# Mutating a minibinder against an archaeal HTH ArsR-type protein

The starting design was a 91-residue helical minibinder that rested its second and third helices against an archaeal HTH ArsR-type domain-containing protein.

Target sequence: MANTKTQLIVRKGGGAEEQELVELAKLCRMMKLMSERDTDATLAQVLKTMLEHSRSQPVGGSELSKMSGLNRITVIHHMKRLESAGFVRRQETKYVLRVQSAEEMLLEFRKEMEREFEQMDELAREIDRFFDEESRPGARVEIRRVREKKF

Starting binder: MSERELEELLDELVRELERLIRELRSEREISMRVRPFMGSSLFGIAMYRMVKSSSSSASPEKRKRALRAIIRYLRREIGILREQLREIRRQ

Backbone model:
């Protein structure tokens, strides 16, 4: 089984840019943008390049290849993955970011997880009703829910 | 529907959902469109098993209400996982 994390650790003394890539790659793995098949951090490199240089402007694959130092086939491959994940939009032959920061990426992921938890919460309330009939009246309405989507 | 009929349906839904989870795990290619830990599906199955195994002879109507809520939940999960699997396999 290949292990991808050792190369970034070896370059730890190289400064803030290498640390930023390490942290971005960790975020990408947490969000499942990168998997065990990603034996390196090239997806994170492509994303970092876009965040640094092309946040609001469309960029072509060849231009992104030059800026990132990665070959064009690799760049296009990762851009398609980012497009499928909803972080990039295609404009004809160019790509544009839909998020402006790692924080915005995390926010979009969090919104999706929150919708899933809302469905789970609703089911949990029905199951609790099944088990806890005699103590139900008024006891727990205010403490069982996240405060945001309550209506 | 009787409680027995609801449970027979739920057993079928659980088997289908477990099958879908296994198929998605074997695909190895994961994207944002595939749920990262199947936690919501496993939660639904656990809730069914809890209700099914309870010795609670609470009123049949309350038990049926819980079973119907689980059925609705599991059908939604199955639909989501089927779509995710279809998307992965279309290329």
């Amino acid at each position: 089984m290949a292990n991808t994390k050792t190369q970034l650790i070896v370059r730890k003394g190289g400064g803030a840019e290498e640390q930023e890539l390490v942290e971005l790659a960790k975020l990408c793995r947490m969000m499942k943008l990168m998997s065990e098949r990603d034996t390196d951090a090239t997806l994170a490199q492509v994303l970092k390049t876009m965040l640094e240089h092309s946040r609001s402007q469309p960029v072509g694959g060849s231009e992104l290849s030059k800026m990132s130092g990665l070959n064009r086939i690799t760049v296009i491959h990762h851009m398609k993955r980012l497009e499928s994940a909803g972080f990039v939009r295609r404009q004809e032959t160019k790509y544009v970011l839909r998020v402006q920061s790692a924080e915005e990426m995390l926010l979009e992921f969090r919104k999706e997880m929150e919708r899933e938890f809302e469905q789970m919460d609703e089911l949990a309330r029905e199951i609790d009703r099944f088990f806890d009939e005699e103590s139900r009246p008024g006891a727990r309405v205010e403490i069982r829910r996240v405060r945001e989507k309550k209506f | 529907m009787s409680e027995r009929e609801l449970e027979e349906l739920l057993d079928e839904l659980v088997r289908e959902l477990e099958r879908l989870i296994r198929e998605l795990r074997s695909e190895r290619e994961i994207s944002m469109r595939v749920r990262p830990f199947m936690g919501s599906s496993l939660f639904g199955i656990a809730m069914y098993r809890m209700v099914k195994s309870s010795s609670s002879s609470a009123s049949p109507e309350k038990r049926k209400r819980a079973l119907r809520a689980i059925i609705r939940y599991l059908r939604r999960e199955i639909g989501i996982l089927r779509e995710q699997l279809r998307e992965i396999r279309r290329q």

Binder Phe43, Met47, Ile70 and Tyr73 covered a hydrophobic helical stripe on the target that included Met120, Leu123 and Ile127. Binder Arg35, Lys62 and Arg65 paired with target glutamates alongside it. All structures and binding effects described here were calculated, and none was measured. Each mutant was compared with the baseline, the best design up to that point.

## p.Phe43Leu/p.Tyr73Ser

This mutant was a poorer predicted binder. Binder Phe43 and Tyr73 had both covered target Met120 and Leu123, and the smaller replacements yielded no reliable pose. Removing two rings probably left the stripe underpacked.

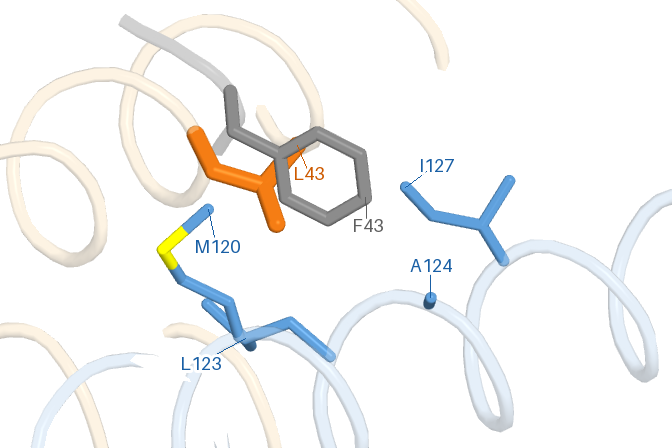
Binder p.Phe43Leu, with the old side chain gray, the new one orange, and target Met120, Leu123, Ala124 and Ile127 blue. These views use one predicted model apiece and draw its polar contacts as dashes; the text goes by what most predictions agree on, which may be fewer bonds.

## p.Arg35His/p.Tyr73His

Predicted binding was weaker, and the binder's placement was uncertain. Binder Arg35 had formed a salt bridge with target Glu116. Histidine, shorter and mostly neutral, may have replaced neither that charge nor the broad ring of binder Tyr73.

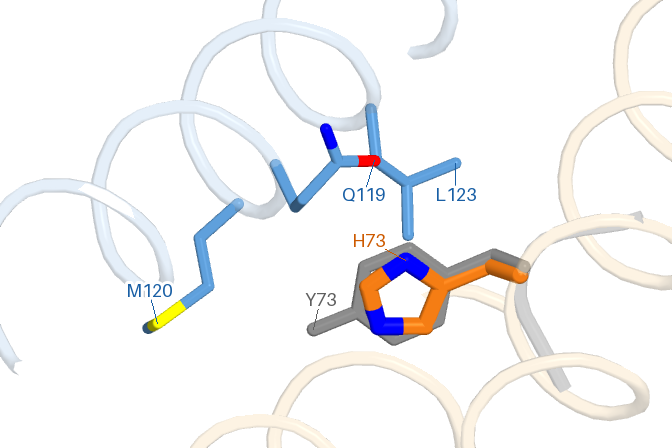
Binder p.Tyr73His laid onto the earlier pose, beside target Gln119, Met120 and Leu123.

## p.Glu27Thr/p.Ile70Asp

The calculation disfavored this pair and found no dependable pose. Binder Glu27 had only grazed target Arg37, whereas binder Ile70 had packed against target Ile127. Burying a carboxylate there was the likelier problem.

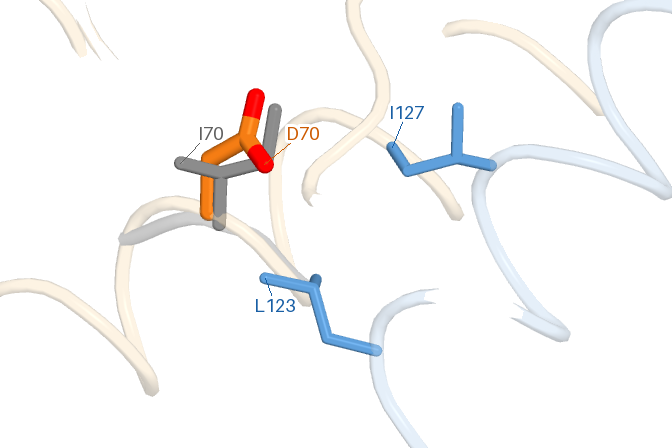
Binder p.Ile70Asp laid onto the earlier pose, near target Leu123 and Ile127.

## p.Gly39Lys/p.Ala58Glu

The mutant underperformed in silico, without a clear binding arrangement. Binder Gly39 had brushed target Met120, and the loop residue Ala58 had touched target Phe130. Long, charged side chains may have suited neither nonpolar neighbor.

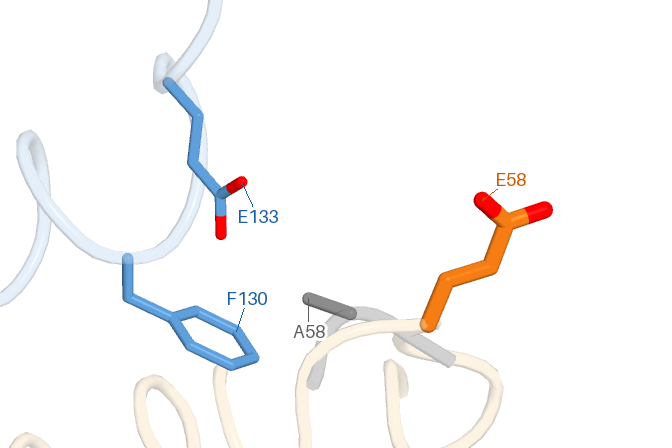
Binder p.Ala58Glu laid onto the earlier pose, near target Phe130 and Glu133.

## p.Ser56Val/p.Lys62His

These mutations were expected to reduce affinity, and left the pose unresolved. Binder Ser56 had made no persistent target contact, so losing the salt bridge from binder Lys62 to target Glu133 was a plausible cause.

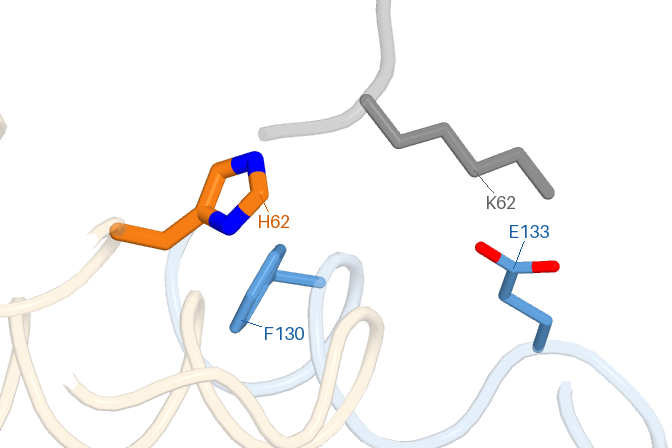
Binder p.Lys62His laid onto the earlier pose, near target Phe130 and Glu133.

## p.Ala58Val/p.Ala66Trp

Predicted binding weakened, with no trustworthy complex. Both binder alanines had lain against target Phe130. The replacements were hydrophobic, but tryptophan in particular may have been too bulky for a site occupied by a methyl group.

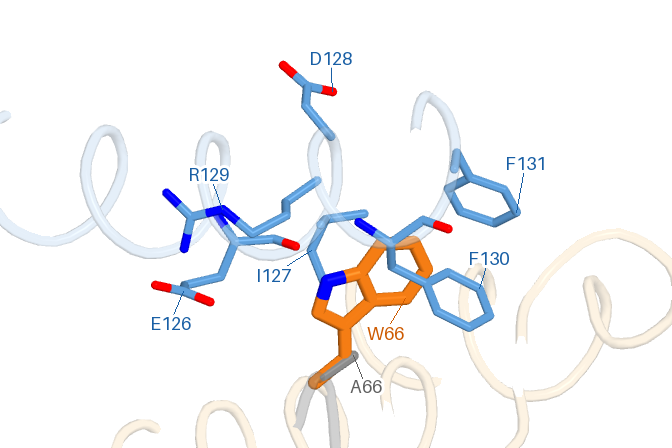
Binder p.Ala66Trp laid onto the earlier pose, beside target residues Glu126 through Phe131.

## p.Met32Asp/p.Glu87Ile

This mutant was a far better predicted binder and became the baseline, in a shifted pose. Binder Met32 had packed among hydrophobic target residues, including Leu33, Phe87 and Phe109. Asp32 instead engaged a target loop, making a backbone hydrogen bond with Lys32, a hydrogen bond with Ser35 and a salt bridge with Arg37. Binder Arg33 also bonded to the target backbone at Lys32 and Ala85.

On the third helix, binder Ile87 packed against target Lys80 and Glu83, where the glutamate had made no lasting contact. Either new anchor, or both, could have driven the gain.

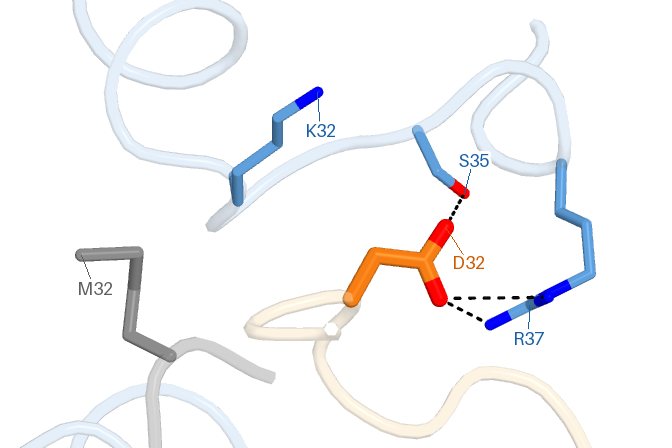
Binder p.Met32Asp with target Lys32, Ser35 and Arg37, the old binder laid onto the new pose.

## p.Ala69Asp/p.Ile88Glu

The calculation strongly disfavored this mutant, which had no reliable pose. Binder Ala69 had packed against target Glu126, so aspartate probably brought like charges together. Binder Ile88 had made a backbone hydrogen bond with target Lys80, which glutamate may also have disturbed.

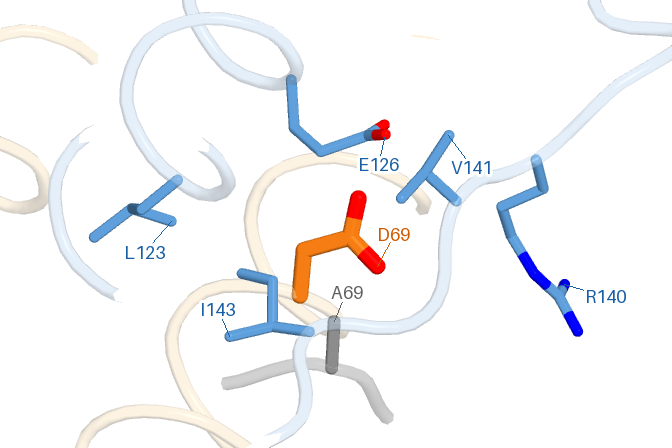
Binder p.Ala69Asp, with target residues including Leu123 and Glu126.

## p.Ser31Lys/p.Asp32Glu

Predicted binding was much weaker. Binder Lys31 put a positive charge near target Arg37. Binder Glu32 kept the Arg37 salt bridge, but both it and binder Arg33 lost their backbone bonds to target Lys32. Conserving the charge was apparently insufficient.

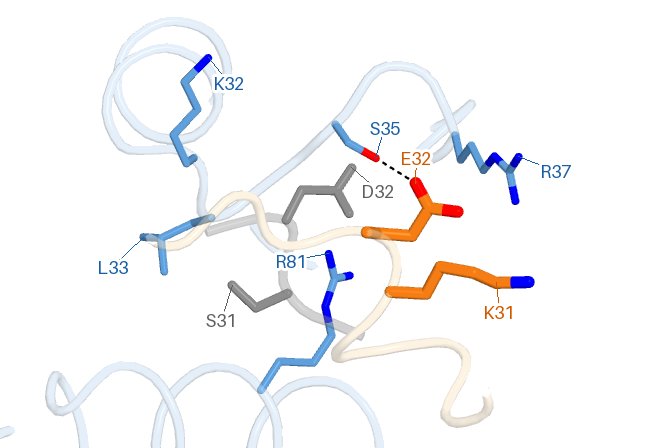
Binder p.Ser31Lys/p.Asp32Glu, with target Lys32, Ser35, Arg37 and Arg81.

## p.Met50Arg/p.Arg63Lys

This pair outperformed the baseline in silico and was carried forward. Binder positions 50 and 63 still packed against target Phe131 and Phe130, respectively. Elsewhere, binder Glu29 gained contact with target Arg81, while binder Arg33 stopped packing on target Lys32. These small differences did not clearly explain the gain.

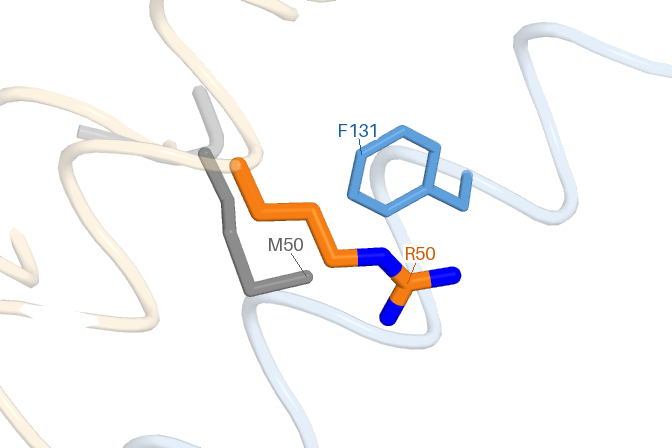
Binder p.Met50Arg beside target Phe131.

## p.Phe43Lys/p.Arg50Tyr

The mutant was a far poorer predicted binder and could not be placed with confidence. Lysine at binder position 43 probably carried a charge into the hydrophobic stripe. Any effect of binder Tyr50, replacing the arginine beside target Phe131, could not be separated.

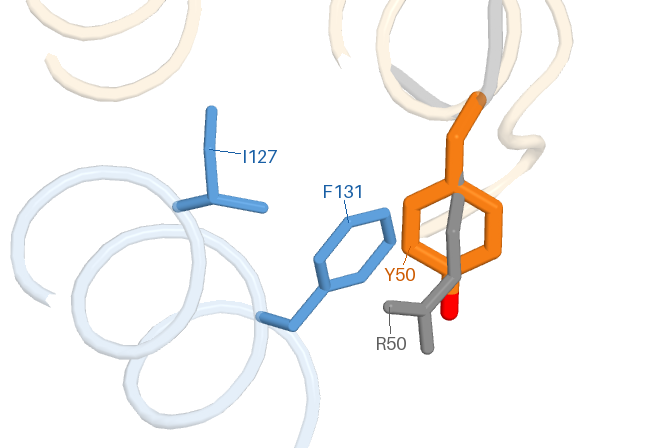
Binder p.Arg50Tyr laid onto the earlier pose, near target Ile127 and Phe131.

## p.Pro36Phe/p.Ser40Val

These mutations were expected to enhance affinity greatly and entered the baseline. Binder Pro36 had by then touched only target Met113, whereas Phe36 also reached Glu116 and Phe117. Binder Val40 kept the serine's contact with target Met120 but offered a nonpolar surface. Together they probably extended the hydrophobic seam, and removing proline may have steadied the second helix. Binder Asp32 also gained a backbone bond with target Met34.

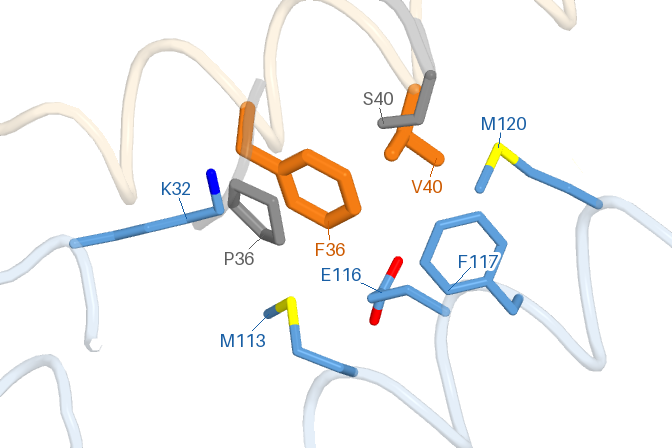
Binder p.Pro36Phe/p.Ser40Val with target Met113, Glu116, Phe117 and Met120, the old binder laid onto the new pose.

## p.Asp32Pro/p.Ile87Ser

The mutant underperformed badly in silico. Binder Pro32, which lacks an amide hydrogen, lost the backbone bond with target Met34, and binder Arg33 lost its bond with target Lys32. Binder Ile87 had covered target Lys80, Glu83 and Ser84, but serine only skimmed Glu83. Both anchors appeared to have loosened.

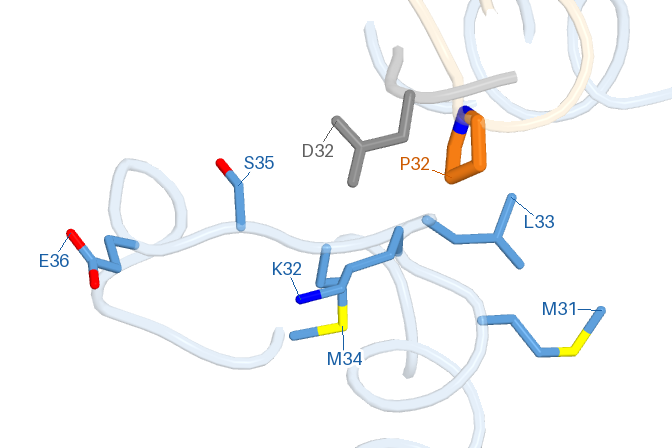
Binder p.Asp32Pro beside the target stretch from Met31 to Glu36.

## p.Ser31Ala/p.Arg90Tyr

Predicted binding was essentially unchanged, and the baseline was retained. Binder Ala31 added contact with target Leu33. Near the binder's end, Tyr90 removed a like-charge pairing with target Arg90 and hydrogen-bonded to target Glu83 and Tyr95, but gave up the Glu83 salt bridge. Gains and losses may have canceled.

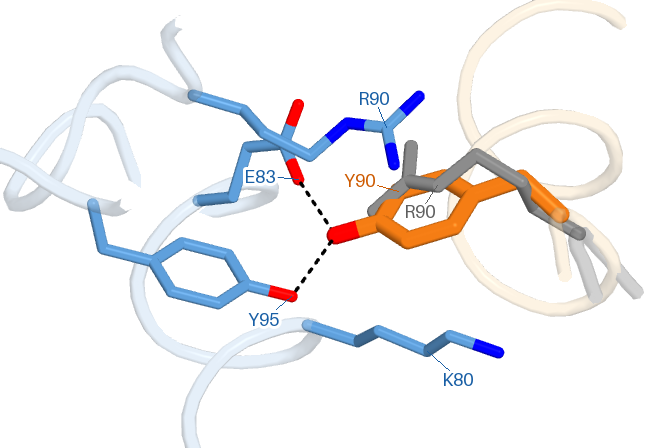
Binder p.Arg90Tyr, with target Lys80, Glu83, Arg90 and Tyr95.

## p.Arg33Lys/p.Arg65Asp

This pair was heavily disfavored by the calculation. Binder Lys33 preserved the salt bridge with target Glu112 but lost the hydrogen bonds with target Lys32 and Ser84, perhaps because lysine lacks arginine's spread of donors. Binder Asp65 made no stable contact, forfeiting the salt bridge with target Glu126.

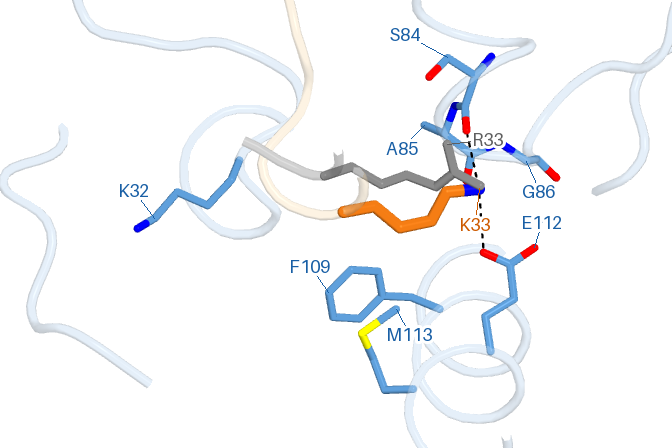
Binder p.Arg33Lys, with target Lys32, Ser84, Ala85 and Glu112.

## p.Tyr73Trp/p.Ile87Val

A large reduction in affinity was expected for this mutant. Binder Trp73 touched the same target residues as tyrosine, while the shorter Val87 no longer reached target Ser84. Binder Asp32 also lost its backbone bond with target Met34. A subtle displacement was possible, but the contacts did not fully explain so large a decline.

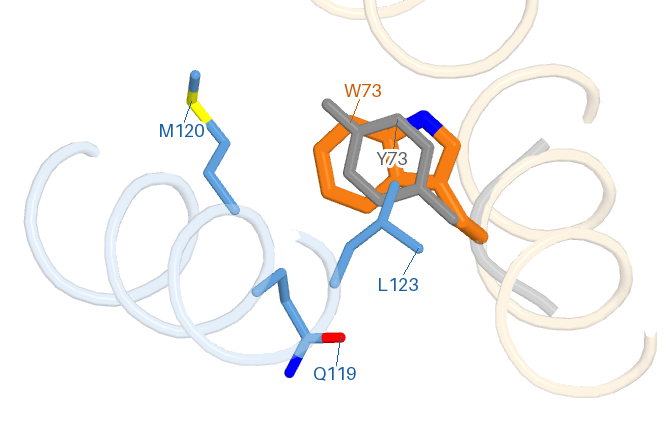
Binder p.Tyr73Trp against target Gln119, Met120 and Leu123.

## p.Ser31Leu/p.Arg65Asn

Predicted binding was far weaker, although binder Leu31 added contacts with target Leu33 and Met34. Binder Asn65 lost the salt bridge with target Glu126, as aspartate had. That shared loss suggested a role for Arg65, though leucine may also have crowded the loop.

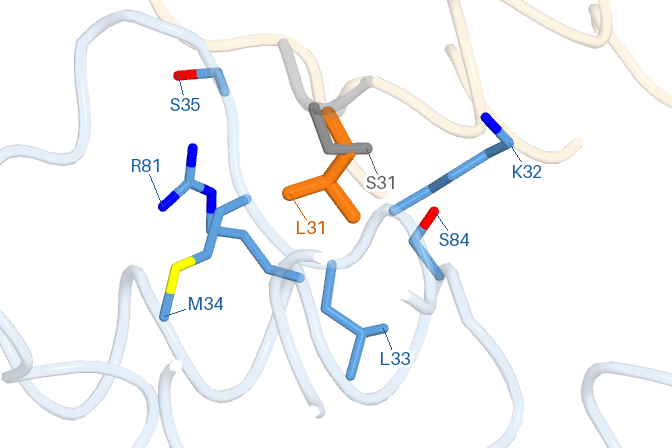
Binder p.Ser31Leu, with target Leu33, Met34 and Arg81.

## p.Asp32Leu/p.Ser55Lys

This mutant was a much poorer predicted binder. Binder Leu32 reached target Met31 and Phe109, as the original methionine had, while the backbone bonds with target Met34 and Lys32 disappeared. Binder position 55 still only grazed target Glu134, making the loss of aspartate the likelier cause.

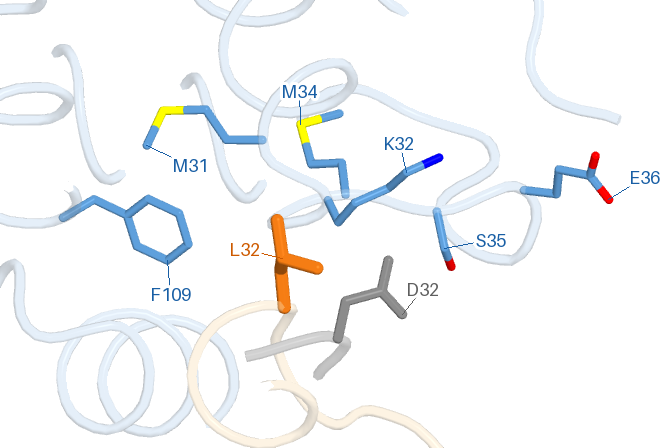
Binder p.Asp32Leu, with target Met31, Lys32, Met34 and Phe109.

## The resulting design

The best design carried p.Met32Asp/p.Pro36Phe/p.Ser40Val/p.Met50Arg/p.Arg63Lys/p.Glu87Ile. It was a far better predicted binder than the starting design, with a confidently modelled interface.

Final binder: MSERELEELLDELVRELERLIRELRSEREISDRVRFFMGVSLFGIAMYRRVKSSSSSASPEKKKRALRAIIRYLRREIGILREQLRIIRRQ

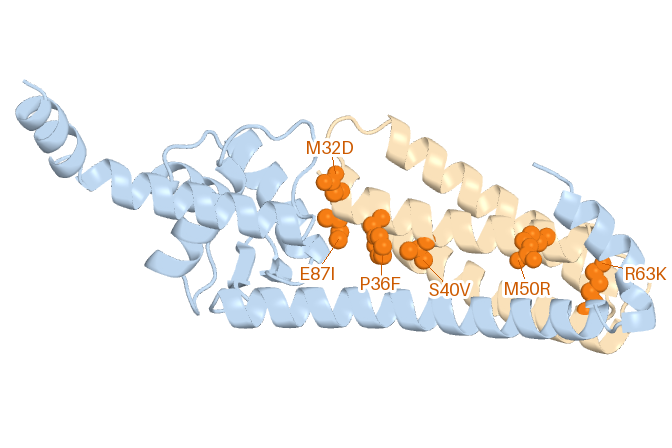
The final complex, with the target pale blue, the binder pale orange and the side chains that differ from the start as orange spheres.

## What the predictions favored

Every mutant changed two positions, so these preferences remained inferences. Along the target stripe from Met113 to Ile127, the predictions favored continuous hydrophobic cover from binder Phe36, Val40, Phe43, Met47, Ile70 and Tyr73. Binder Ala66 and Ala69 suited tight spaces beside target Phe130 and Glu126, while long basic side chains at binder positions 50 and 63 lay against target Phe131 and Phe130.

At the target loop from Lys32 to Met34, the predictions favored backbone hydrogen bonds from binder Asp32 and Arg33, the latter also reaching target Ser84 and Glu112. Binder position 31 fared best when small. Binder Ile87 supplied packing around target Lys80, Glu83 and Ser84, and binder Arg65 supplied a positive partner for target Glu126.

The features to avoid, by these calculations, were charges within the hydrophobic stripe, bulk at binder position 66, an acid facing target Glu126, and replacements that sacrificed the loop's backbone bonds, even when they conserved charge or added packing.